The target was aminoglycoside N(6')-acetyltransferase type 1.

Target sequence: MTMFQDGGFLLFRRATLADVPVYARLRRELWNDDTLADHEQQIIDLLQKPETQSLILLAFSTNAACCGFAEASMRYDYVNGCTSSPVAFLEGIYVVPAERQRGVARGLVEQITHWARQNGCTELASDAELTNTDSLAMHRALGFDETERVIFFSKGLI

Starting minibinder: DEEEIEKLKKYFIQFAKDLIAFFRKLFEENMKDDEEAQEKFKEFVKEVKEFIKKIKENEDDEEAVEELIDDFEEYLNSFFGPGAGIVLQPVPQ

In silico complex, binder last:
């Protein structure tokens, strides 16, 4: 009777312009090289794209706080490790630390998978920094298979 | 089974109550002088309470509970607009 574990519901929905401030703060936790203002403008630009080319999902816990997001895009050119075109690409996924291990990331990827299939994709791709062991573990837990490792080189010409 | 259904009913009822509490707080902080928003919020609370009532009156019919949850998701999408893309998911244990 009182041995039931805590449960609840998650709510997933598409981001809107009203979400820009909250989403930008979460987005900066994932990508911290840009200012908050830069993130806000990038989100505004993404929200203007057709829904067949870009998807932004927000996750909300039962206390109604935004607890995570995922960004996906449709890619028509070559995607490492994939054999089809177009490919849905998971650009970023983030869950606040307090809400991890509650199925938020899995739910976000499930909704992106539905979107990808509705747009005719047979592959969902992603990438992660090789040094980010948490991200690598998360991708494996979410059902992604590692395909390639790449190293980028540059030479300054000034 | 009946134990799983009763847990799902409890989770749904608590989620629905939390949703009312969240929007009440949001309304009081940001919208209390907006007459149209007041009427929409009153409608929202009334409808959500009706869903709570329906789930409480259910005699552990799994199909009926799942249908009520689906109806609630549909209601939320109607209330917030067809482009909202709202999906409800039970939190796994």
């Amino acid at each position: 009777m009182t041995m039931f574990q805590d449960g609840g519901f998650l709510l997933f929905r598409r981001a809107t312009l009203a979400d820009v401030p909250v989403y930008a703060r979460l987005r900066r936790e994932l990508w911290n090289d840009d200012t908050l203002a830069d993130h806000e403008q990038q989100i505004i630009d993404l929200l203007q794209k057709p829904e067949t080319q870009s998807l932004i999902l927000l996750a909300f816990s039962t206390n109604a706080a935004c607890c995570g997001f995922a960004e996906a895009s449709m890619r028509y050119d070559y995607v490492n490790g994939c054999t089809s075109s177009p490919v849905a690409f998971l650009e970023g996924i983030y869950v606040v630390p307090a809400e991890r291990q509650r199925g938020v990331a899995r739910g976000l990827v499930e909704q992106i998978t539905h979107w990808a299939r509705q747009n005719g994709c047979t592959e969902l791709a992603s990438d992660a920094e090789l040094t980010n062991t948490d991200s690598l573990a998360m991708h494996r837990a979410l059902g992604f298979d590692e395909t390639e490792r790449v190293i980028f080189f540059s030479k300054g010409l000034i | 089974d009946e134990e799983e259904i009763e847990k799902l009913k409890k989770y749904f009822i608590q989620f629905a109550k939390d949703l009312i509490a969240f929007f009440r707080k949001l309304f009081e902080e940001n919208m209390k002088d907006d007459e149209e928003a007041q009427e929409k919020f009153k409608e929202f609370v009334k409808e959500v309470k009706e869903f709570i009532k329906k789930i409480k009156e259910n005699e552990d019919d799994e199909e009926a509970v799942e249908e009520l949850i689906d109806d609630f998701e549909e209601y939320l999408n109607s209330f917030f607009g067809p482009g909202a893309g709202i999906v409800l998911q039970p939190v796994p244990q």

Every structure and every verdict on binding here came from prediction, not measurement.

## Candidate 1

The binder's glutamate 3 was changed to tyrosine, phenylalanine 15 to leucine and leucine 88 to methionine. Glu3 had no lasting contact, Phe15 in the first helix touched target Phe9 and Thr62, and Leu88 in the strand touched target Leu11. The candidate scored below the starting design, which remained the baseline. It could not be placed reliably on the target, leaving the cause unclear.

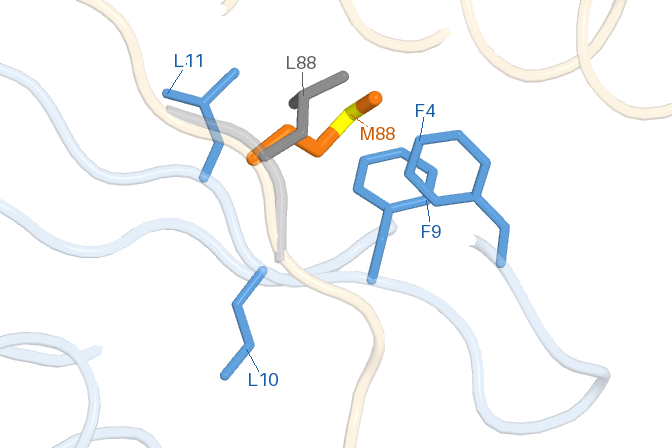
Leucine 88 (old side chain, gray) to methionine (new, orange), with target Phe9 and Leu11 (blue). Each close-up shows one of several predicted models, with close polar atoms joined by dashes; the description keeps to bonds found in a majority of the models.

## Candidate 2

Glutamate 67 went to lysine and proline 90 to valine. Glu67, in the third helix, had no regular partner, while Pro90 lay against target Phe9. The modelled interaction got stronger, and both edits entered the baseline. Val90 still touched target Phe9, and Lys67 gained no partner. Valine may have suited the strand better than proline, though neither edit was tested alone.

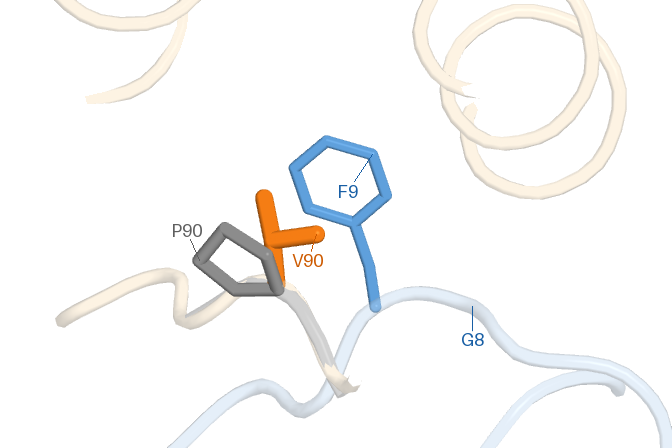
Proline 90 to valine, with target Gly8 and Phe9.

## Candidate 3

The edits were alanine 84 to arginine and glutamine 89 to phenylalanine. Ala84 shared a backbone hydrogen bond with target Arg14; Gln89 shared one with target Leu10 and touched target Phe12. The calculation strongly disfavored the pair, and it was dropped. No dependable pose emerged, but either bulky replacement might have disturbed the backbone pairing.

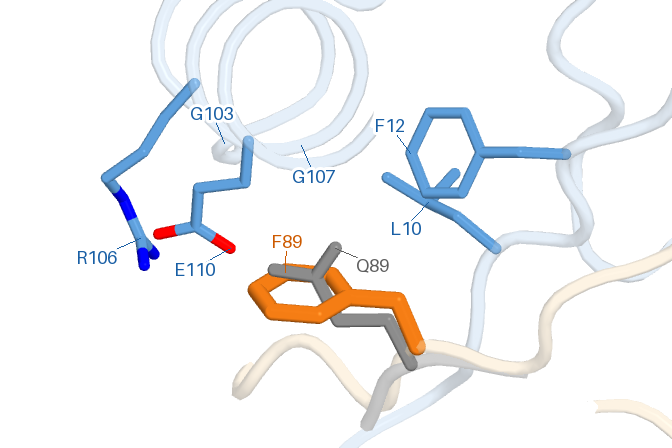
Glutamine 89 to phenylalanine, with target Leu10, Phe12 and Glu110.

## Candidate 4

This candidate changed phenylalanine 22 to leucine, alanine 84 to isoleucine, isoleucine 86 to leucine and leucine 88 to valine. Phe22 had touched target Ala64, Ala84 had bonded to the backbone of target Arg14, and the other two had met target Leu11. It scored far below the baseline and was discarded. Its placement was uncertain, but keeping these side chains hydrophobic was evidently not enough.

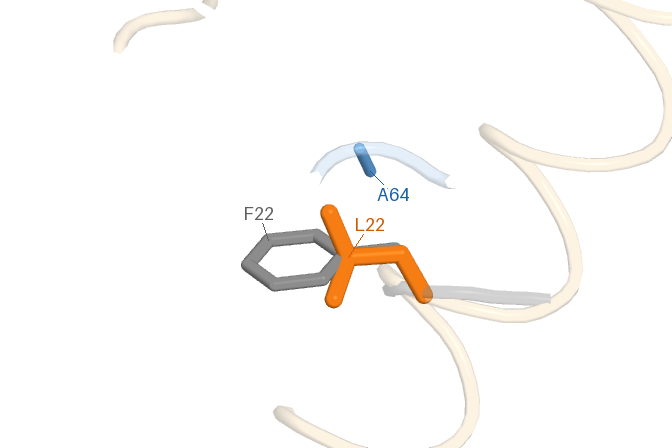
Phenylalanine 22 to leucine, overlaid on the earlier pose, with target Ala64.

## Candidate 5

Tyrosine 11 went to aspartate, leucine 26 to phenylalanine, isoleucine 86 to valine and glutamine 89 to histidine. Tyr11 had covered target Gly7, Gly8 and Phe9, hydrogen-bonding to the Gly7 backbone. Leu26 had no stable contact, Ile86 touched target Leu11, and Gln89 met target Leu10 and Phe12.

The set was expected to help and became the baseline. Asp11 bonded to the backbone of target Gly8, Val86 and His89 preserved the old contacts, and Phe26 found no partner. Elsewhere, binder Phe80 reached target Arg13, and binder Val91 reached target Gly7. A closer fit may explain the gain, but no single edit could be credited.

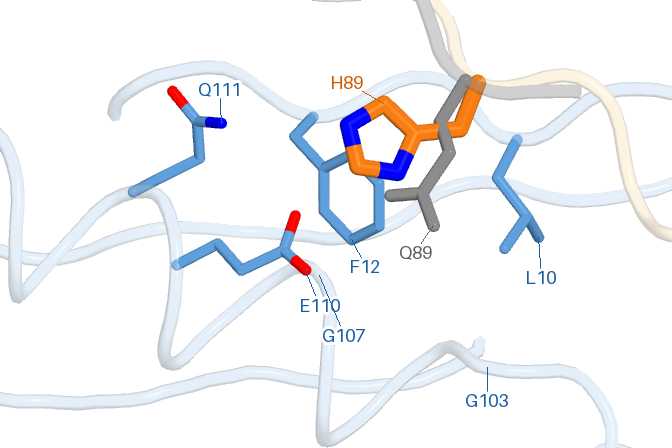
Glutamine 89 to histidine, with target Leu10, Phe12 and Glu110.

## Candidate 6

The edits were glycine 83 to glutamate, leucine 88 to proline, valine 90 to isoleucine and glutamine 93 to asparagine. Leu88 and Val90 had rested on target Leu11 and Phe9, respectively. Gly83 grazed target Arg14 and Glu51, and Gln93 grazed target Gly7. By the model, this candidate was far less likely to bind, so the baseline stood. No trustworthy pose resulted. Proline was a plausible culprit, since it lacks an amide hydrogen and often distorts strands.

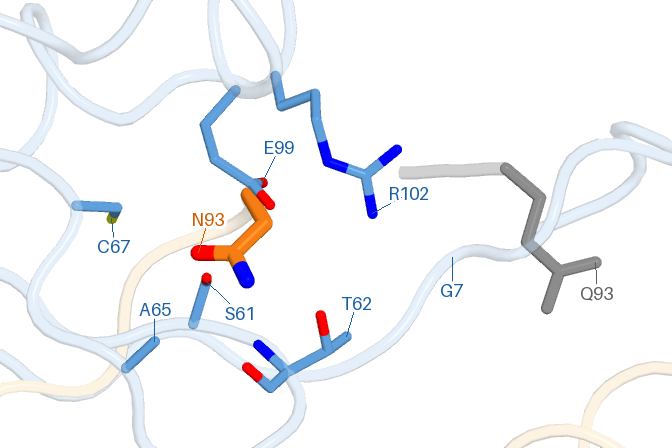
Glutamine 93 to asparagine, overlaid on the earlier pose, with target Gly7 and Arg102.

## Candidate 7

Phenylalanine 15 was changed to leucine, glycine 85 to alanine and valine 87 to proline. Phe15 had touched target Phe9 and Leu11, and Gly85 had brushed target Phe12 and Arg13. Val87 paired with the backbone of target Phe12 and touched target Gln111. The modelled interaction got much weaker, and the edits were dropped. The pose was unresolved, though proline could have broken the pairing at position 87.

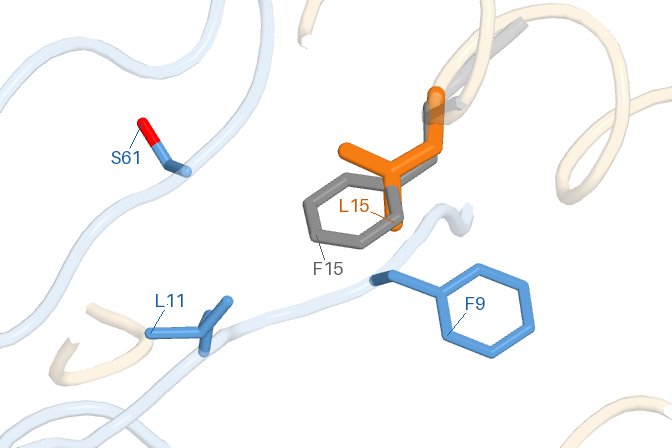
Phenylalanine 15 to leucine, overlaid on the earlier pose, with target Phe9 and Leu11.

## Candidate 8

Aspartate 11 went to glutamate, valine 87 to methionine and glutamine 93 to tyrosine. Asp11 had met target Gly8 and Phe9, Val87 had met target Phe12 and Gln111, and Gln93 had just reached target Gly7. These edits were expected to hurt considerably and were not kept. All three side chains grew, so crowding was possible, but there was no reliable pose to check.

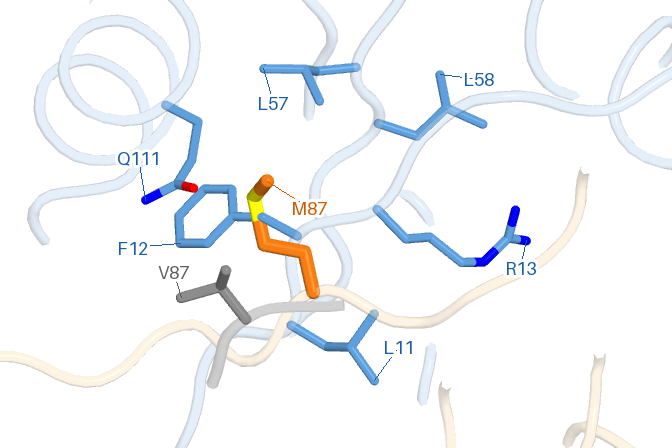
Valine 87 to methionine, overlaid on the earlier pose, with target Phe12 and Gln111.

## Candidate 9

The edits were glutamate 4 to tyrosine and glycine 83 to proline. Glu4 had no persistent contact, and Gly83, in a loop, skimmed target Arg14 and Glu51. The pair scored far below the baseline and was set aside. The candidate had no clear placement, and such slight original contacts did not explain the loss.

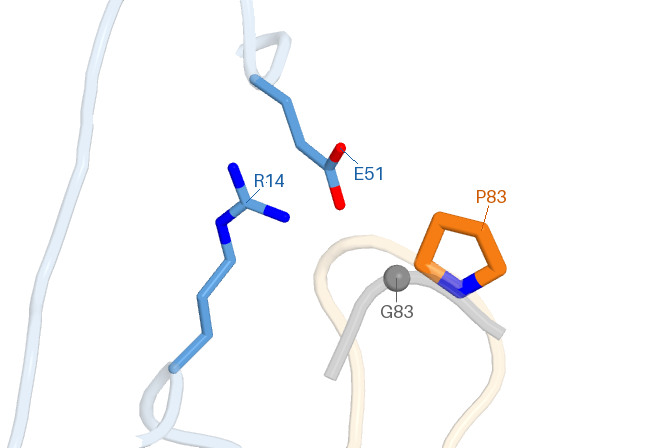
Glycine 83 to proline, overlaid on the earlier pose, with target Arg14 and Glu51.

## Candidate 10

This candidate changed aspartate 11 to alanine, phenylalanine 15 to valine and proline 92 to valine. Asp11 had bonded to target Gly8, Phe15 had leaned on target Phe9 and Leu11, and Pro92 had grazed target Gly7. It was heavily disfavored by the calculation, leaving the baseline unchanged.

The binder shifted: Ala11 lost the hydrogen bond, Val15 lay over target Gly7 through Phe9, and Val92 had no lasting contact. Binder Leu8 and Phe12 left target Phe9, while binder Leu19 and Phe22 gained contacts. The smaller side chains at 11 and 15 may have seated the helix less well.

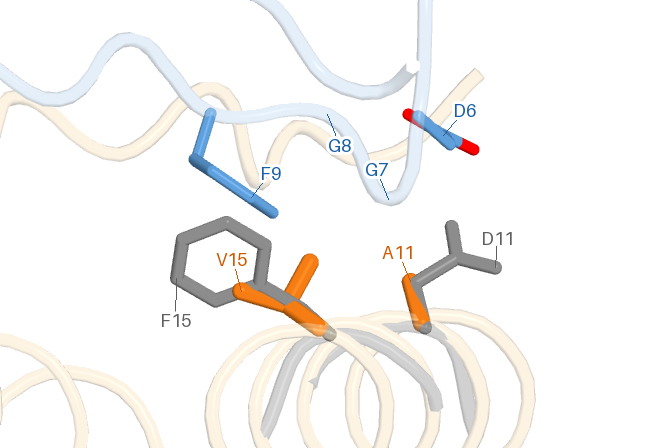
Phenylalanine 15 to valine and aspartate 11 to alanine, with target Gly8 and Phe9 and the earlier binder overlaid on the candidate's pose.

## Candidate 11

Valine 87 went to threonine and valine 91 to histidine. Val87 had met target Phe12 and Gln111; Val91 had paired with the backbone of target Gly8 and touched target Gly7 through Leu10 and Arg102. The model made this candidate much less likely to bind, and it was dropped. Both backbone pairings survived. His91 added a hydrogen bond to the backbone of target Arg102 but lost target Phe9. One or both sites probably preferred a nonpolar side chain, since burying polar groups costs them their bonds to water.

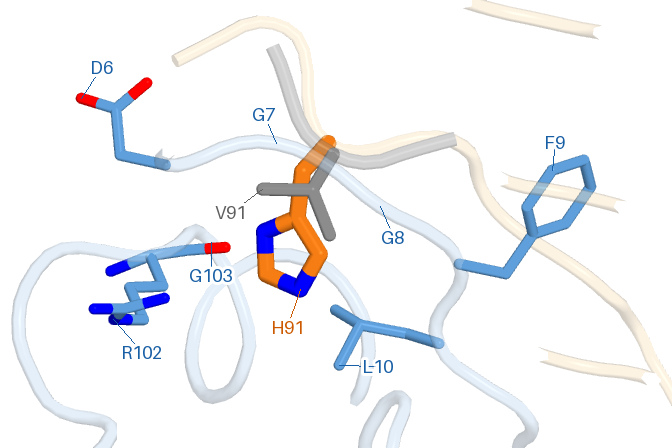
Valine 91 to histidine, with target Gly8, Phe9, Leu10 and Arg102.

## Candidate 12

The edits were asparagine 30 to histidine, glycine 83 to glutamate and glutamine 93 to asparagine. Asn30, in the first helix, had no regular partner. Gly83 had brushed target Arg14 and Glu51, and Gln93 had brushed target Gly7. The calculation favored the set, which became the baseline.

In a shifted pose, His30 lay against target Phe60 and bonded to the backbone of target Ala64. Glu83 grazed target His114 and Gln118, and Asn93 settled on target Gly7. Binder Phe12 and Phe15 reached target Phe4, with Phe15 also meeting target Met3, while binder Leu8 left target Phe9 and binder Asp11 left target Gly8. Histidine's ability to both pack and hydrogen-bond may have contributed. The other two edits had appeared in candidate 6, suggesting that its trouble lay in the strand.

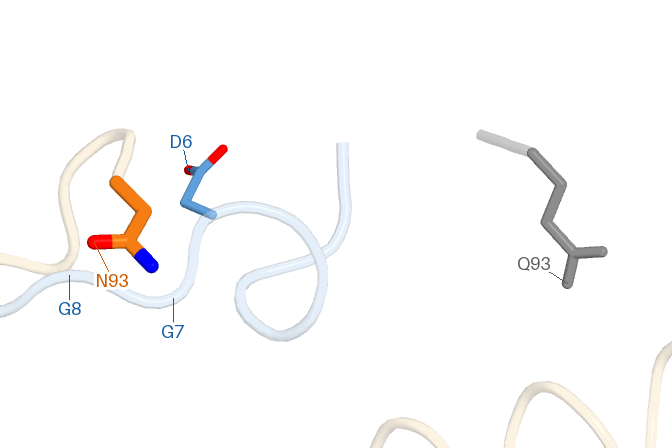
Glutamine 93 to asparagine, with target Asp6, Gly7 and Gly8 and the earlier binder overlaid on the candidate's pose.

## Candidate 13

Binder phenylalanine 12 went to isoleucine, phenylalanine 15 to threonine and aspartate 18 to asparagine. Both rings had touched target Phe4, Phe15 also met target Met3 and Phe9, and Asp18 met target Phe9. The modelled interaction became far weaker, so the baseline held. No convincing pose was found, but losing both rings probably left this hydrophobic patch poorly covered.

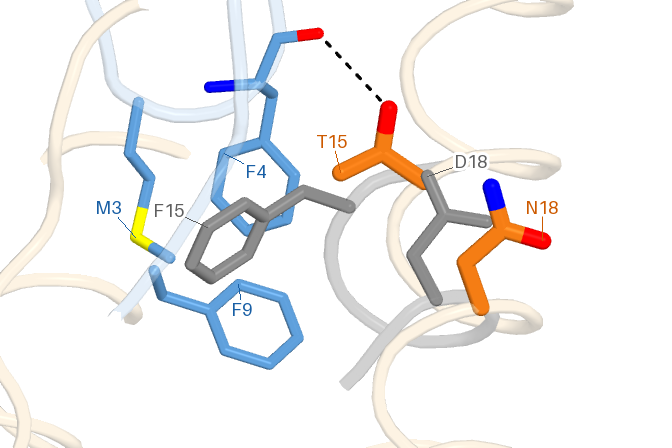
Phenylalanine 15 to threonine and aspartate 18 to asparagine, with target Met3, Phe4 and Phe9.

## Candidate 14

This candidate changed phenylalanine 23 to serine, isoleucine 69 to leucine, valine 87 to methionine and histidine 89 to serine. Phe23 had touched target Leu11, Ile69 had touched target Phe4, and both strand residues had rested on target Phe12. The edits were expected to hurt greatly and were discarded. Met87 kept the old contacts, and Leu69 switched to target Phe9. Ser23 lost target Leu11, while Ser89 kept its backbone bond but lost target Phe12. The serines were perhaps too small to replace the rings.

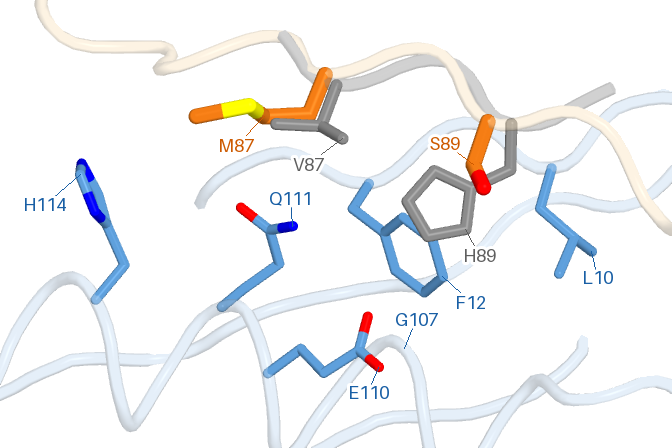
Valine 87 to methionine and histidine 89 to serine, with target Leu10, Phe12 and Gln111.

## Candidate 15

Leucine 19 went to valine, glycine 81 to serine and proline 92 to phenylalanine. Only Leu19 had a consistent partner, target Phe9. The candidate scored far below the baseline and was not kept. Its pose was uncertain; valine, shorter and less suited to helices, may have loosened the packing.

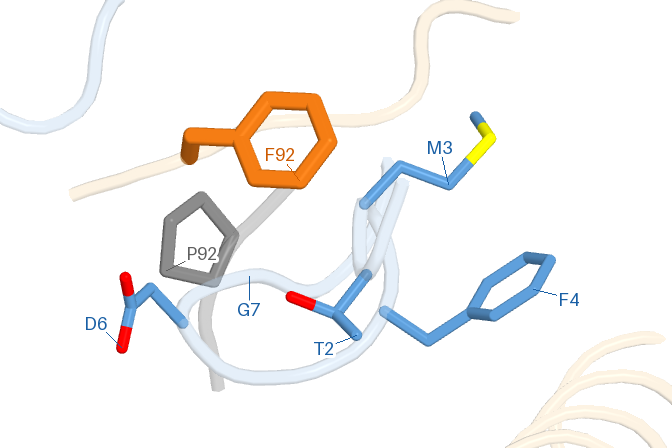
Proline 92 to phenylalanine, with target Met3, Phe4 and Gly7.

## What the predictions favored

Candidate 12, which also carried the edits of candidates 2 and 5, was the best overall. It scored far above the start, with a confidently predicted interface.

Final sequence: DEEEIEKLKKDFIQFAKDLIAFFRKFFEEHMKDDEEAQEKFKEFVKEVKEFIKKIKENEDDEEAVEKLIDDFEEYLNSFFGPEAGVVLHVVPN

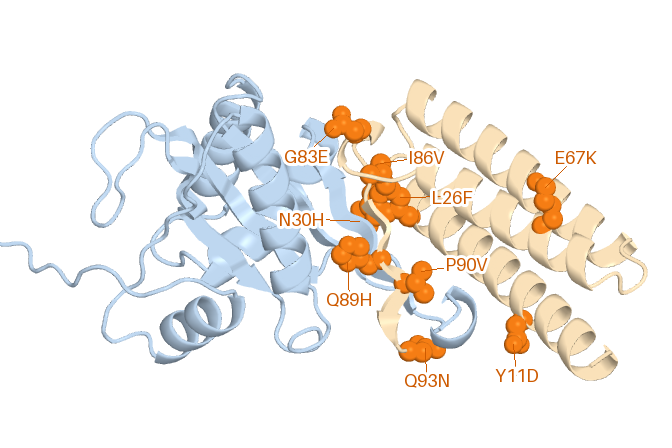
The final complex, with the target pale blue, the binder pale orange and side chains changed from the start as orange spheres.

The predictions favored a binder strand whose positions 87, 89 and 91 paired with the backbone of target Phe12, Leu10 and Gly8. Valine suited 87 and 91, histidine suited 89, and binder Leu88 and Val90 covered target Phe9.

They also favored large hydrophobic side chains along the binder's first helix: Phe12 and Phe15 against target Phe4, Leu19 and Phe22 against target Phe9, and Phe23 and Phe26 against target Leu11. Binder His30 extended this face at target Phe60 and Ala64.

Because edits always came in groups, these preferences remained inferences. The calculations argued against shrinking the helix's aromatic residues, putting proline at 87 or 88, and replacing the valines at 87 and 91 with polar or longer side chains.